Researcher: The target is a LytR/AlgR family response regulator transcription factor from Runella.

Target sequence: METNLPSLKPQKLVEKTVTEEIVHIEGDGNYSRVVMLNGRFAVVTQNIQLLHQNLPPQFIRIHKSYVINVQYLAKILARQKMLLLTNGMRLPIARRRYTEVKNIFKNYQKSA

Starting nanobody, numbered sequentially: EVQLVESGGGLVQPGGSLRLSCAASGFTGNFYYMSWVRQAPGKGLEWVSYIFVYNGTTNYADSVKGRFTISRDNSKNTLYLQMNSLRAEDTASYYCARETFVRNGPDVWGQGTLVTVSS

Co-folded model of the target and the binder:
């Protein structure tokens, strides 16, 4: 009998099944659009800053209007100051955040 | 290769303290979680705490908040769990684990170290 330790998640991590489906979040004033892996989205009446505060640290703010889940970050498009997500979405990176986002991606790549 | 080796387990009386260590080798980068997970005799796995190495963000299971402290020594690549005010229900094998993202759970596990809290 094989013990399947990696498939058993701590209580907090099991509740993350919803969060791991989240690809990115788009803010629009007091609303946020939560975009998921299956192409669906949910609209929530909570601004992007407050949503971000409650997400795991793998979620990063890249722009006043965007938070992304780093596990779905595919590439930094340096000429355009954009990033490419694994679902094909391209999102702008705010000028003042660009260096930090680039550093995060570099560290993520080193960790993979 | 990434390897994790726990140590510091043992027998301790209720109300006592114990500090677990997890020596890590083969690590590259810092965009990942390090976690403590425990398994009481005859029970399933219970997540205890994590630290996100990139920025030091920590989190704890409700059952250990205020009693346990996770920390990391960057210079030694060593993860710690300071356990205070120990109770009988804290008796378990304690595992150190690494997780790059929350999606798949830990991708590297240590062998575990046994903590027994008993009179």
């Amino acid at each position: 009998m094989e013990t399947n330790l990696p498939s058993l998640k701590p209580q907090k991590l099991v509740e993350k099944t919803v969060t791991e489906e989240i690809v990115h979040i788009e803010g629009d004033g007091n609303y946020s659009r939560v975009v998921m892996l299956n192409g669906r989205f949910a609209v929530v009446t909570q601004n992007i800053q407050l949503l971000h505060q409650n997400l795991p640290p793998q979620f990063i703010r890249i722009h006043k209007s965007y938070v992304i889940n780093v596990q779905y970050l595919a590439k930094i498009l340096a000429r355009q100051k954009m990033l490419l997500l694994t679902n094909g979405m391209r999102l702008p990176i705010a000028r003042r955040r660009y260096t930090e986002v680039k550093n995060i991606f570099k560290n993520y790549q080193k960790s993979a | 290769e990434v390897q994790l080796v726990e140590s510091g387990g043992g027998l301790v009386q209720p109300g006592g303290s114990l500090r677990l260590s997890c020596a890590a080798s083969g690590f590259t980068g810092n965009f990942y979680y390090m976690s403590w997970v425990r398994q009481a005799p005859g029970k399933g796995l219970e997540w205890v705490s994590y630290i996100f190495v990139y920025n030091g963000t920590t989190n704890y299971a409700d059952s250990v908040k205020g009693r346990f402290t996770i920390s990391r020594d960057n210079s030694k690549n060593t993860l710690y769990l300071q356990m205070n005010s120990l109770r009988a229900e804290d008796t378990a094998s304690y595992y150190c684990a690494r997780e790059t993202f929350v999606r798949n759970g830990p991708d590297v596990w240590g062998q575990g170290t046994l903590v027994t809290v008993s009179s």

Modeller: All structures and binding changes here are computed predictions, not laboratory measurements.

Researcher: Is Y33W, in the binder's CDR1, an upgrade over the starting design?

Modeller: No, it's predicted to be a large downgrade. Binder Y33 rests against target P57 and hydrogen-bonds to target Q58, both in a loop. Tryptophan is bulkier and lacks the hydroxyl, so it may fit poorly there, although the variant has no reliable pose to show this. The starting design remains the parent.

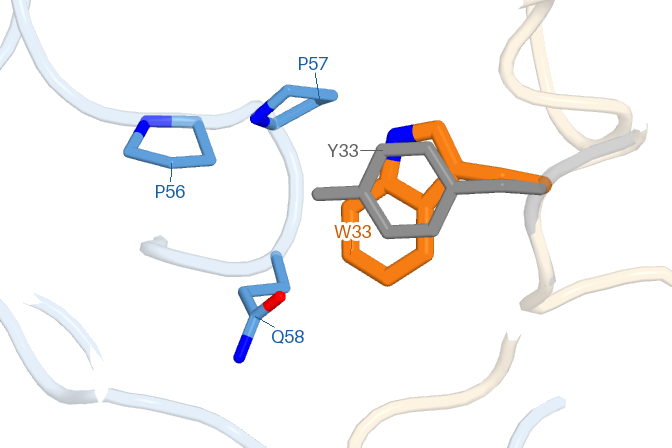
Y33W laid onto the parent's pose, with the old side chain gray, the new one orange, and target P56, P57 and Q58 blue. Here and below, any dashes link polar atoms that lie close in one sampled model; some don't hold up in repeat predictions, and the text doesn't count them.

Researcher: Where does G29D in CDR1, with Y50F and Y54F in CDR2, belong: stronger binder, weaker binder or no change?

Modeller: Weaker binder, by prediction. In the parent, G29 grazes target N107, K110 and S111, Y50 lies against target P57, and Y54 meets target I104 and N107. The changes add a charge and remove two hydroxyls, but the variant cannot be placed with confidence, and this step doesn't separate their effects.

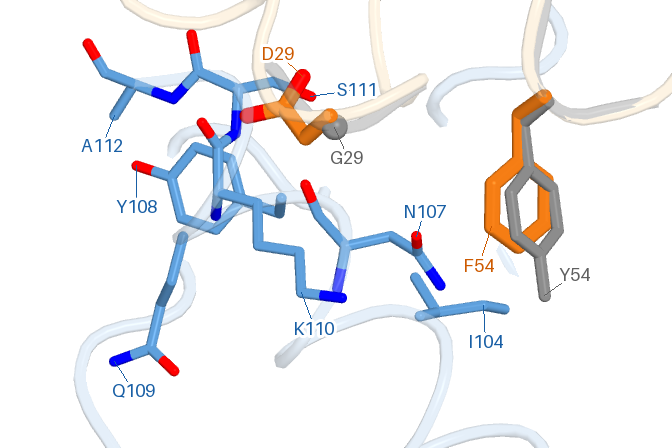
Y54F and G29D laid onto the parent's pose, near target I104, N107, K110 and S111.

Researcher: Should I expect R103H in CDR3 to leave binding intact, or change it?

Modeller: Expect it to leave binding intact. Binder R103 touches target E20. Histidine keeps that contact and adds target K16 and T19, while binder R98 gains a hydrogen bond to the backbone of target S111. These additions bring no clear benefit, and arginine's charge seems dispensable. The parent keeps R103.

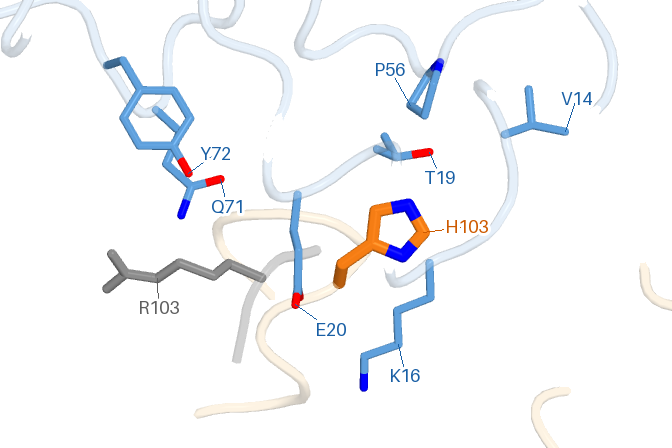
R103H with target K16, T19 and E20.

Researcher: Would N30V and F31Y in CDR1, with N104K in CDR3, hurt how this binder sticks?

Modeller: Yes, they're predicted to hurt badly. Binder N30 leans on target N107, and F31 nestles among target Q58, V70, I104, N107 and Y108. Both hydrogen-bond through their backbones to target S111, whereas binder N104 has no steady partner. A hydroxyl in that largely nonpolar pocket could be costly, but with three changes and no dependable pose, the cause stays open.

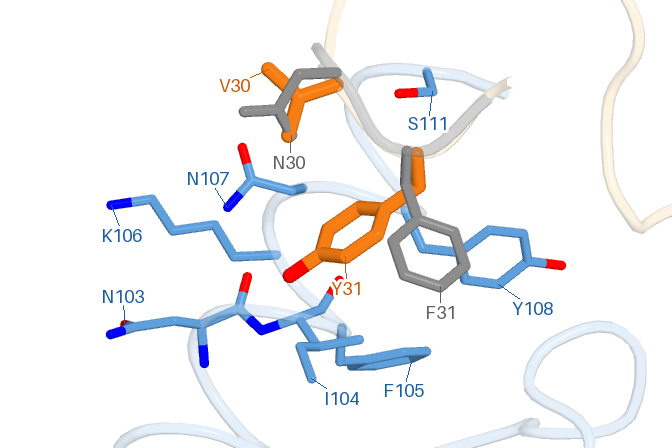
F31Y and N30V laid onto the parent's pose, near target I104, N107, Y108 and S111.

Researcher: Is the binder worse than the parent after P106L in CDR3?

Modeller: Yes, it's predicted to bind worse. Binder P106 makes no lasting target contact and the variant's placement is uncertain, so contacts don't explain the loss. Proline restricts the backbone and may help shape this loop.

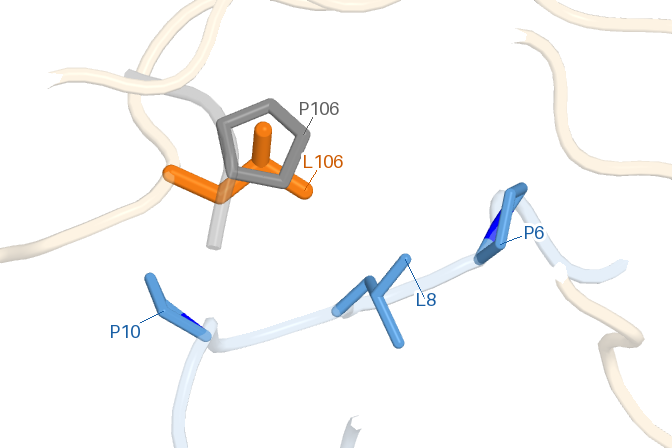
P106L with target P6, L8 and P10.

Researcher: Should Y33F in CDR1 go into affinity maturation?

Modeller: No, it seems to undermine predicted binding. Phenylalanine retains the ring that lies against target P57 but has no hydroxyl to offer target Q58. No convincing pose emerges, though the missing hydrogen bond is a plausible cause.

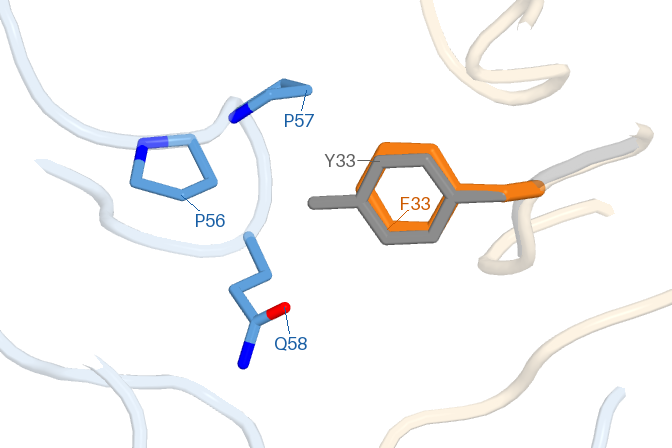
Y33F laid onto the parent's pose, beside target P56, P57 and Q58.

Researcher: Is F101T in CDR3 an upgrade over the parent?

Modeller: Yes, it's a predicted upgrade. Binder F101 contacts target Q58, V70, Q71 and Y108, and threonine keeps only Q71 and Y108. Neighbouring binder V102 gains a backbone hydrogen bond to target K16 and contact with target E20, while binder Y54 loses touch with target N107. A smaller, more polar residue may let CDR3 settle more comfortably. F101T is carried forward.

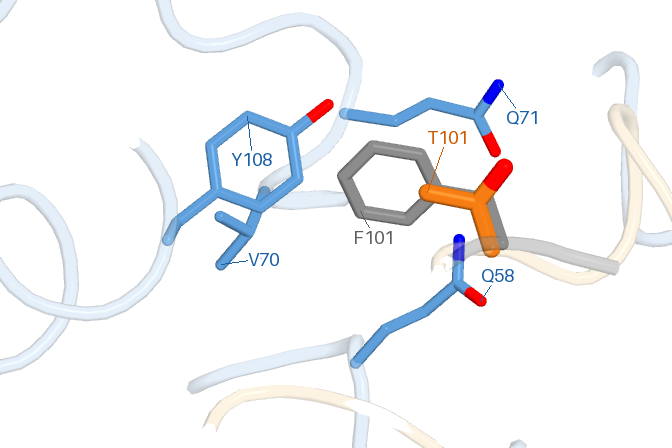
F101T with target Q58, V70, Q71 and Y108.

Researcher: Sort T101D, at that same position: stronger binder, weaker binder or no change?

Modeller: A much weaker binder, as modelled. Binder T101 sits against target Q71 and Y108, while the aspartate variant finds no reliable pose. Neither neighbour offers a positive charge, so partly burying a carboxylate there is probably expensive. T101 stays.

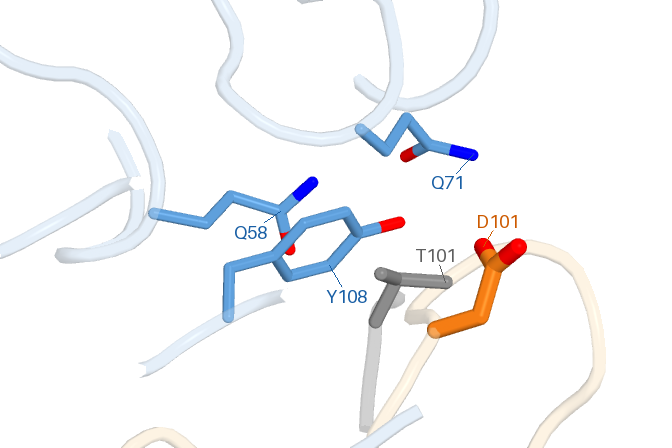
T101D laid onto the parent's pose, near target Q58, Q71 and Y108.

Researcher: Should G29D, F31L and Y33F together in CDR1 leave binding intact, or change it?

Modeller: They're predicted to change it, much for the worse. Aspartate adds charge where glycine skims target N107, K110 and S111. Leucine removes the aromatic ring beside target I104 and Y108, and phenylalanine removes the hydroxyl available to target Q58. The new contacts are uncertain. Y33F is unfavourable alone, but each change's share here is unknown.

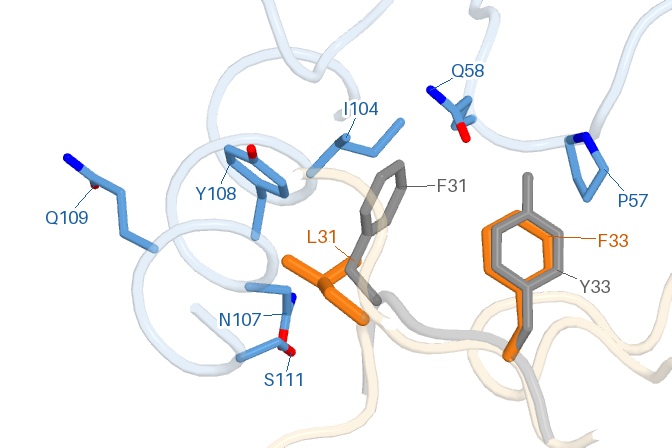
F31L and Y33F laid onto the parent's pose, near target P57, Q58, I104 and Y108.

Researcher: Would E99Y, V102R and P106Y, all in CDR3, hurt binding?

Modeller: No, they're actually expected to help. Binder V102 has backbone hydrogen bonds to target K16 and Q58 and touches target E20, P56 and Q58. In a shifted pose, R102 instead lies against target Y108 and hydrogen-bonds to its backbone, a role that suits arginine's long chain and donor-rich tip. Binder position 99 has no steady contact before or after, and Y106 only brushes target P6.

Elsewhere, binder R98 gains a hydrogen bond to the backbone of target A112, T101 trades target Q71 and Y108 for Q58, and binder N104 replaces R103 against target E20. No single change can take the credit, and all three join the parent.

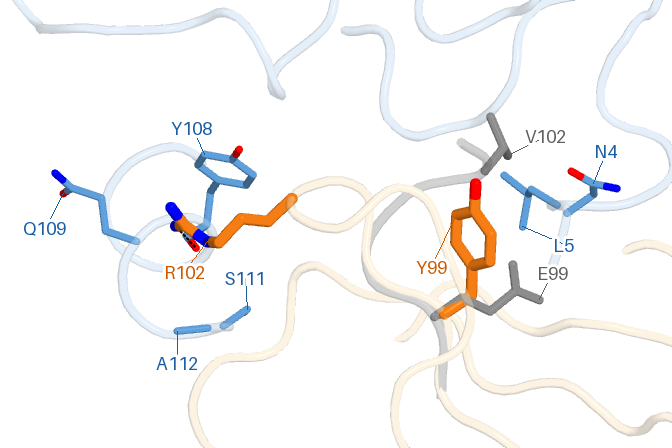
V102R and E99Y, with the old binder laid onto the new pose, near target N4, L5, Y108 and A112.

Researcher: Does F52L in CDR2 make a worse binder than this parent?

Modeller: Yes, predicted binding is far worse. Binder F52 presses against target P57, and with leucine the complex has no trustworthy pose. Flat aromatic faces stack well on proline rings, which a branched side chain probably cannot match. F52 stays.

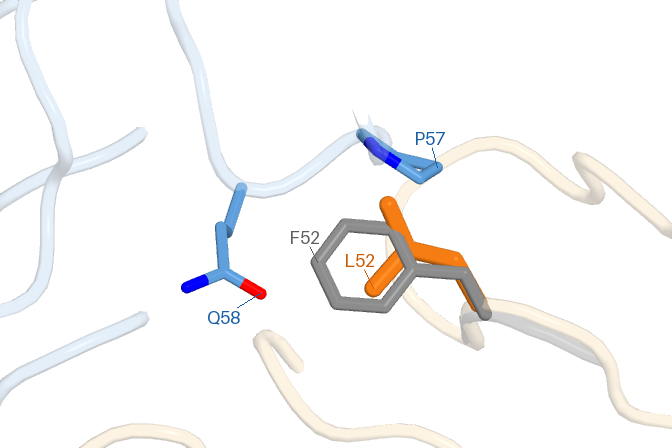
F52L with target P57 and Q58.

Researcher: Should G29D on its own, in CDR1, go into affinity maturation?

Modeller: No, it's predicted to undermine binding severely. Binder G29 makes only glancing contact with target N107, K110 and S111, yet the aspartate variant cannot be placed reliably. The loop may need glycine's flexibility, or there may be no room for a charged side chain beside the target's tail.

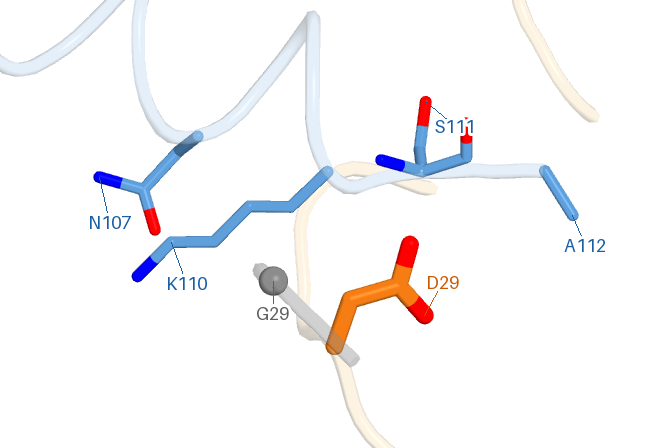
G29D with target N107, K110, S111 and A112.

Researcher: Is F31W in CDR1 an upgrade?

Modeller: Yes, it's an upgrade in computed binding. Like phenylalanine, W31 contacts target Q58, V70, I104 and Y108 and hydrogen-bonds through its backbone to target S111. It gives up packing against target N107, while binder T101 regains target Q71. The larger ring may fill the pocket more completely, although the contacts alone don't establish that. W31 enters the parent.

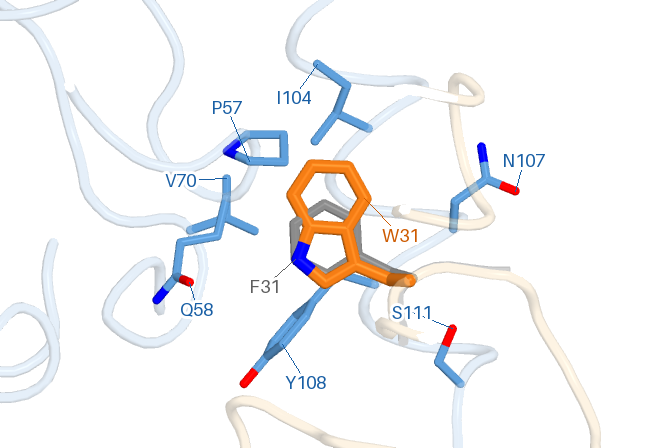
F31W with target Q58, V70, I104, N107 and Y108.

Researcher: Which bin takes F52V in CDR2: stronger, weaker or no change?

Modeller: Far weaker, by prediction. The ring facing target P57 is gone, and no dependable pose remains. Valine and leucine are both hydrophobic, so their shared result suggests that this position needs phenylalanine's reach or flat face. The parent keeps F52.

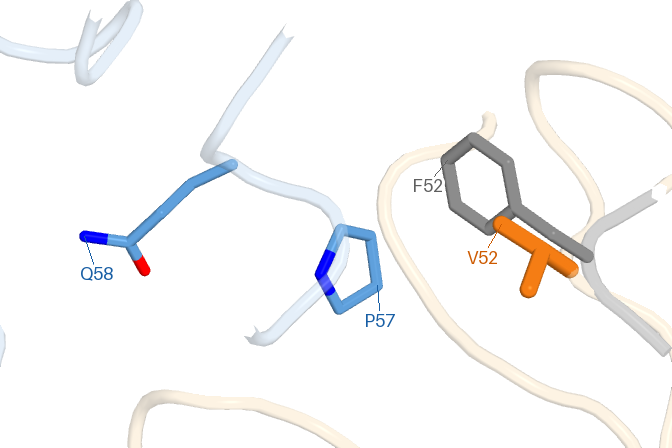
F52V with target P57 and Q58.

Researcher: In the current parent, should I expect Y33F in CDR1 to leave binding intact, or change it?

Modeller: Expect a change for the worse. Binder F33 still meets target P57 and also reaches target L8, but tyrosine's hydrogen bond to target Q58 disappears. With a loss in two different parents, the hydroxyl looks valuable, and Y33 stays.

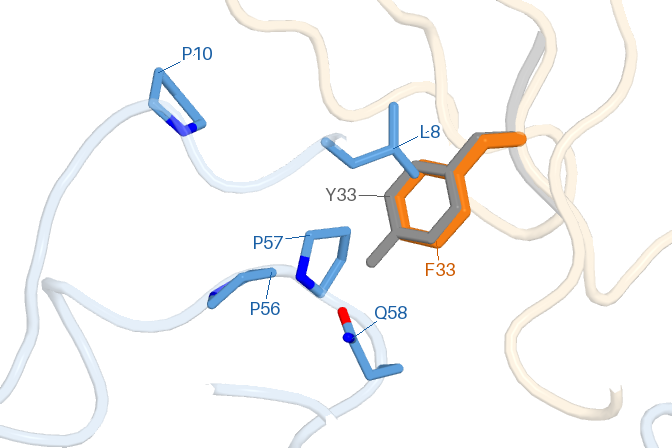
Y33F with target L8, P57 and Q58.

Researcher: Would N30G in CDR1 hurt how the binder sticks?

Modeller: No, it's predicted to help. Binder N30 rests against target N107, whereas glycine forms a backbone hydrogen bond to it and keeps the one to target S111. Binder W31 adds its own backbone bond to target N107 and now reaches target I60, in a strand. Removing the side chain may let the loop approach more closely and seat the tryptophan deeper. N30G is kept.

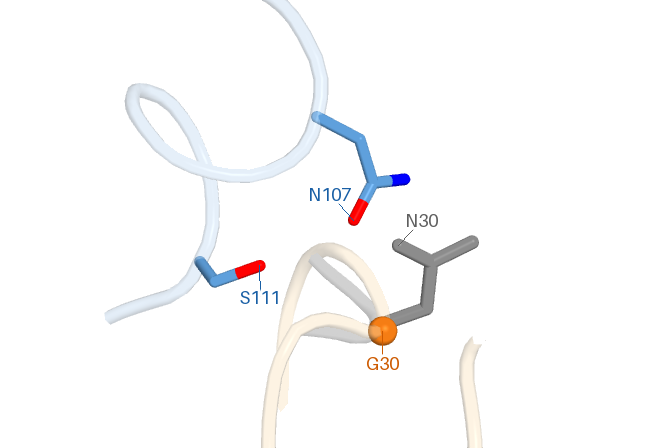
N30G with target N107 and S111.

Researcher: Which design is best overall?

Modeller: The one carrying N30G, F31W, E99Y, F101T, V102R and P106Y. It's predicted to bind far better than the start, with a confidently modelled interface.

Final sequence: EVQLVESGGGLVQPGGSLRLSCAASGFTGGWYYMSWVRQAPGKGLEWVSYIFVYNGTTNYADSVKGRFTISRDNSKNTLYLQMNSLRAEDTASYYCARYTTRRNGYDVWGQGTLVTVSS

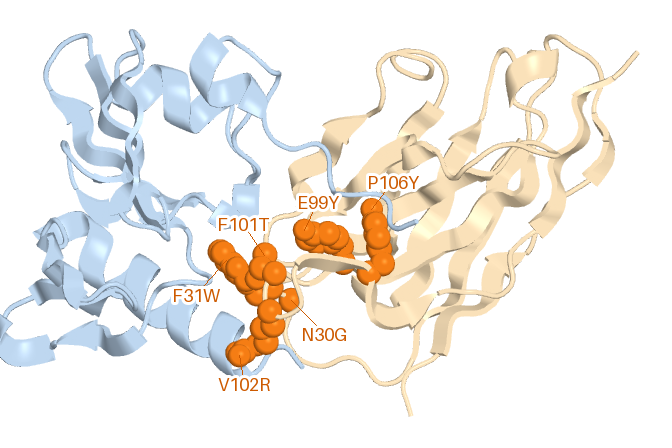
The final complex, with the target pale blue, the binder pale orange, and side chains that differ from the start as orange spheres.

Researcher: What does this target want from a binder?

Modeller: The predictions favour a large aromatic at binder position 31, with tryptophan in the pocket formed by target Q58, I60, V70, I104 and Y108. They prefer glycine at binder 29 and 30, where CDR1 runs alongside target N107 and S111. Around target P57 they favour aromatic rings, notably binder F52 and Y33, whose hydroxyl appears to secure target Q58. Binder Y50 and Y54 also contact the target, though neither is tested alone.

In CDR3, they favour small, neutral threonine at 101, beside target Q58 and Q71. Binder R102 bonds to the backbone of target Y108 and S111, but its benefit is seen only together with Y99 and Y106. The predictions argue against aspartate at binder 29 or 101, leucine or valine at 52, phenylalanine or tryptophan at 33 and, at least in the starting loop, leucine at 106.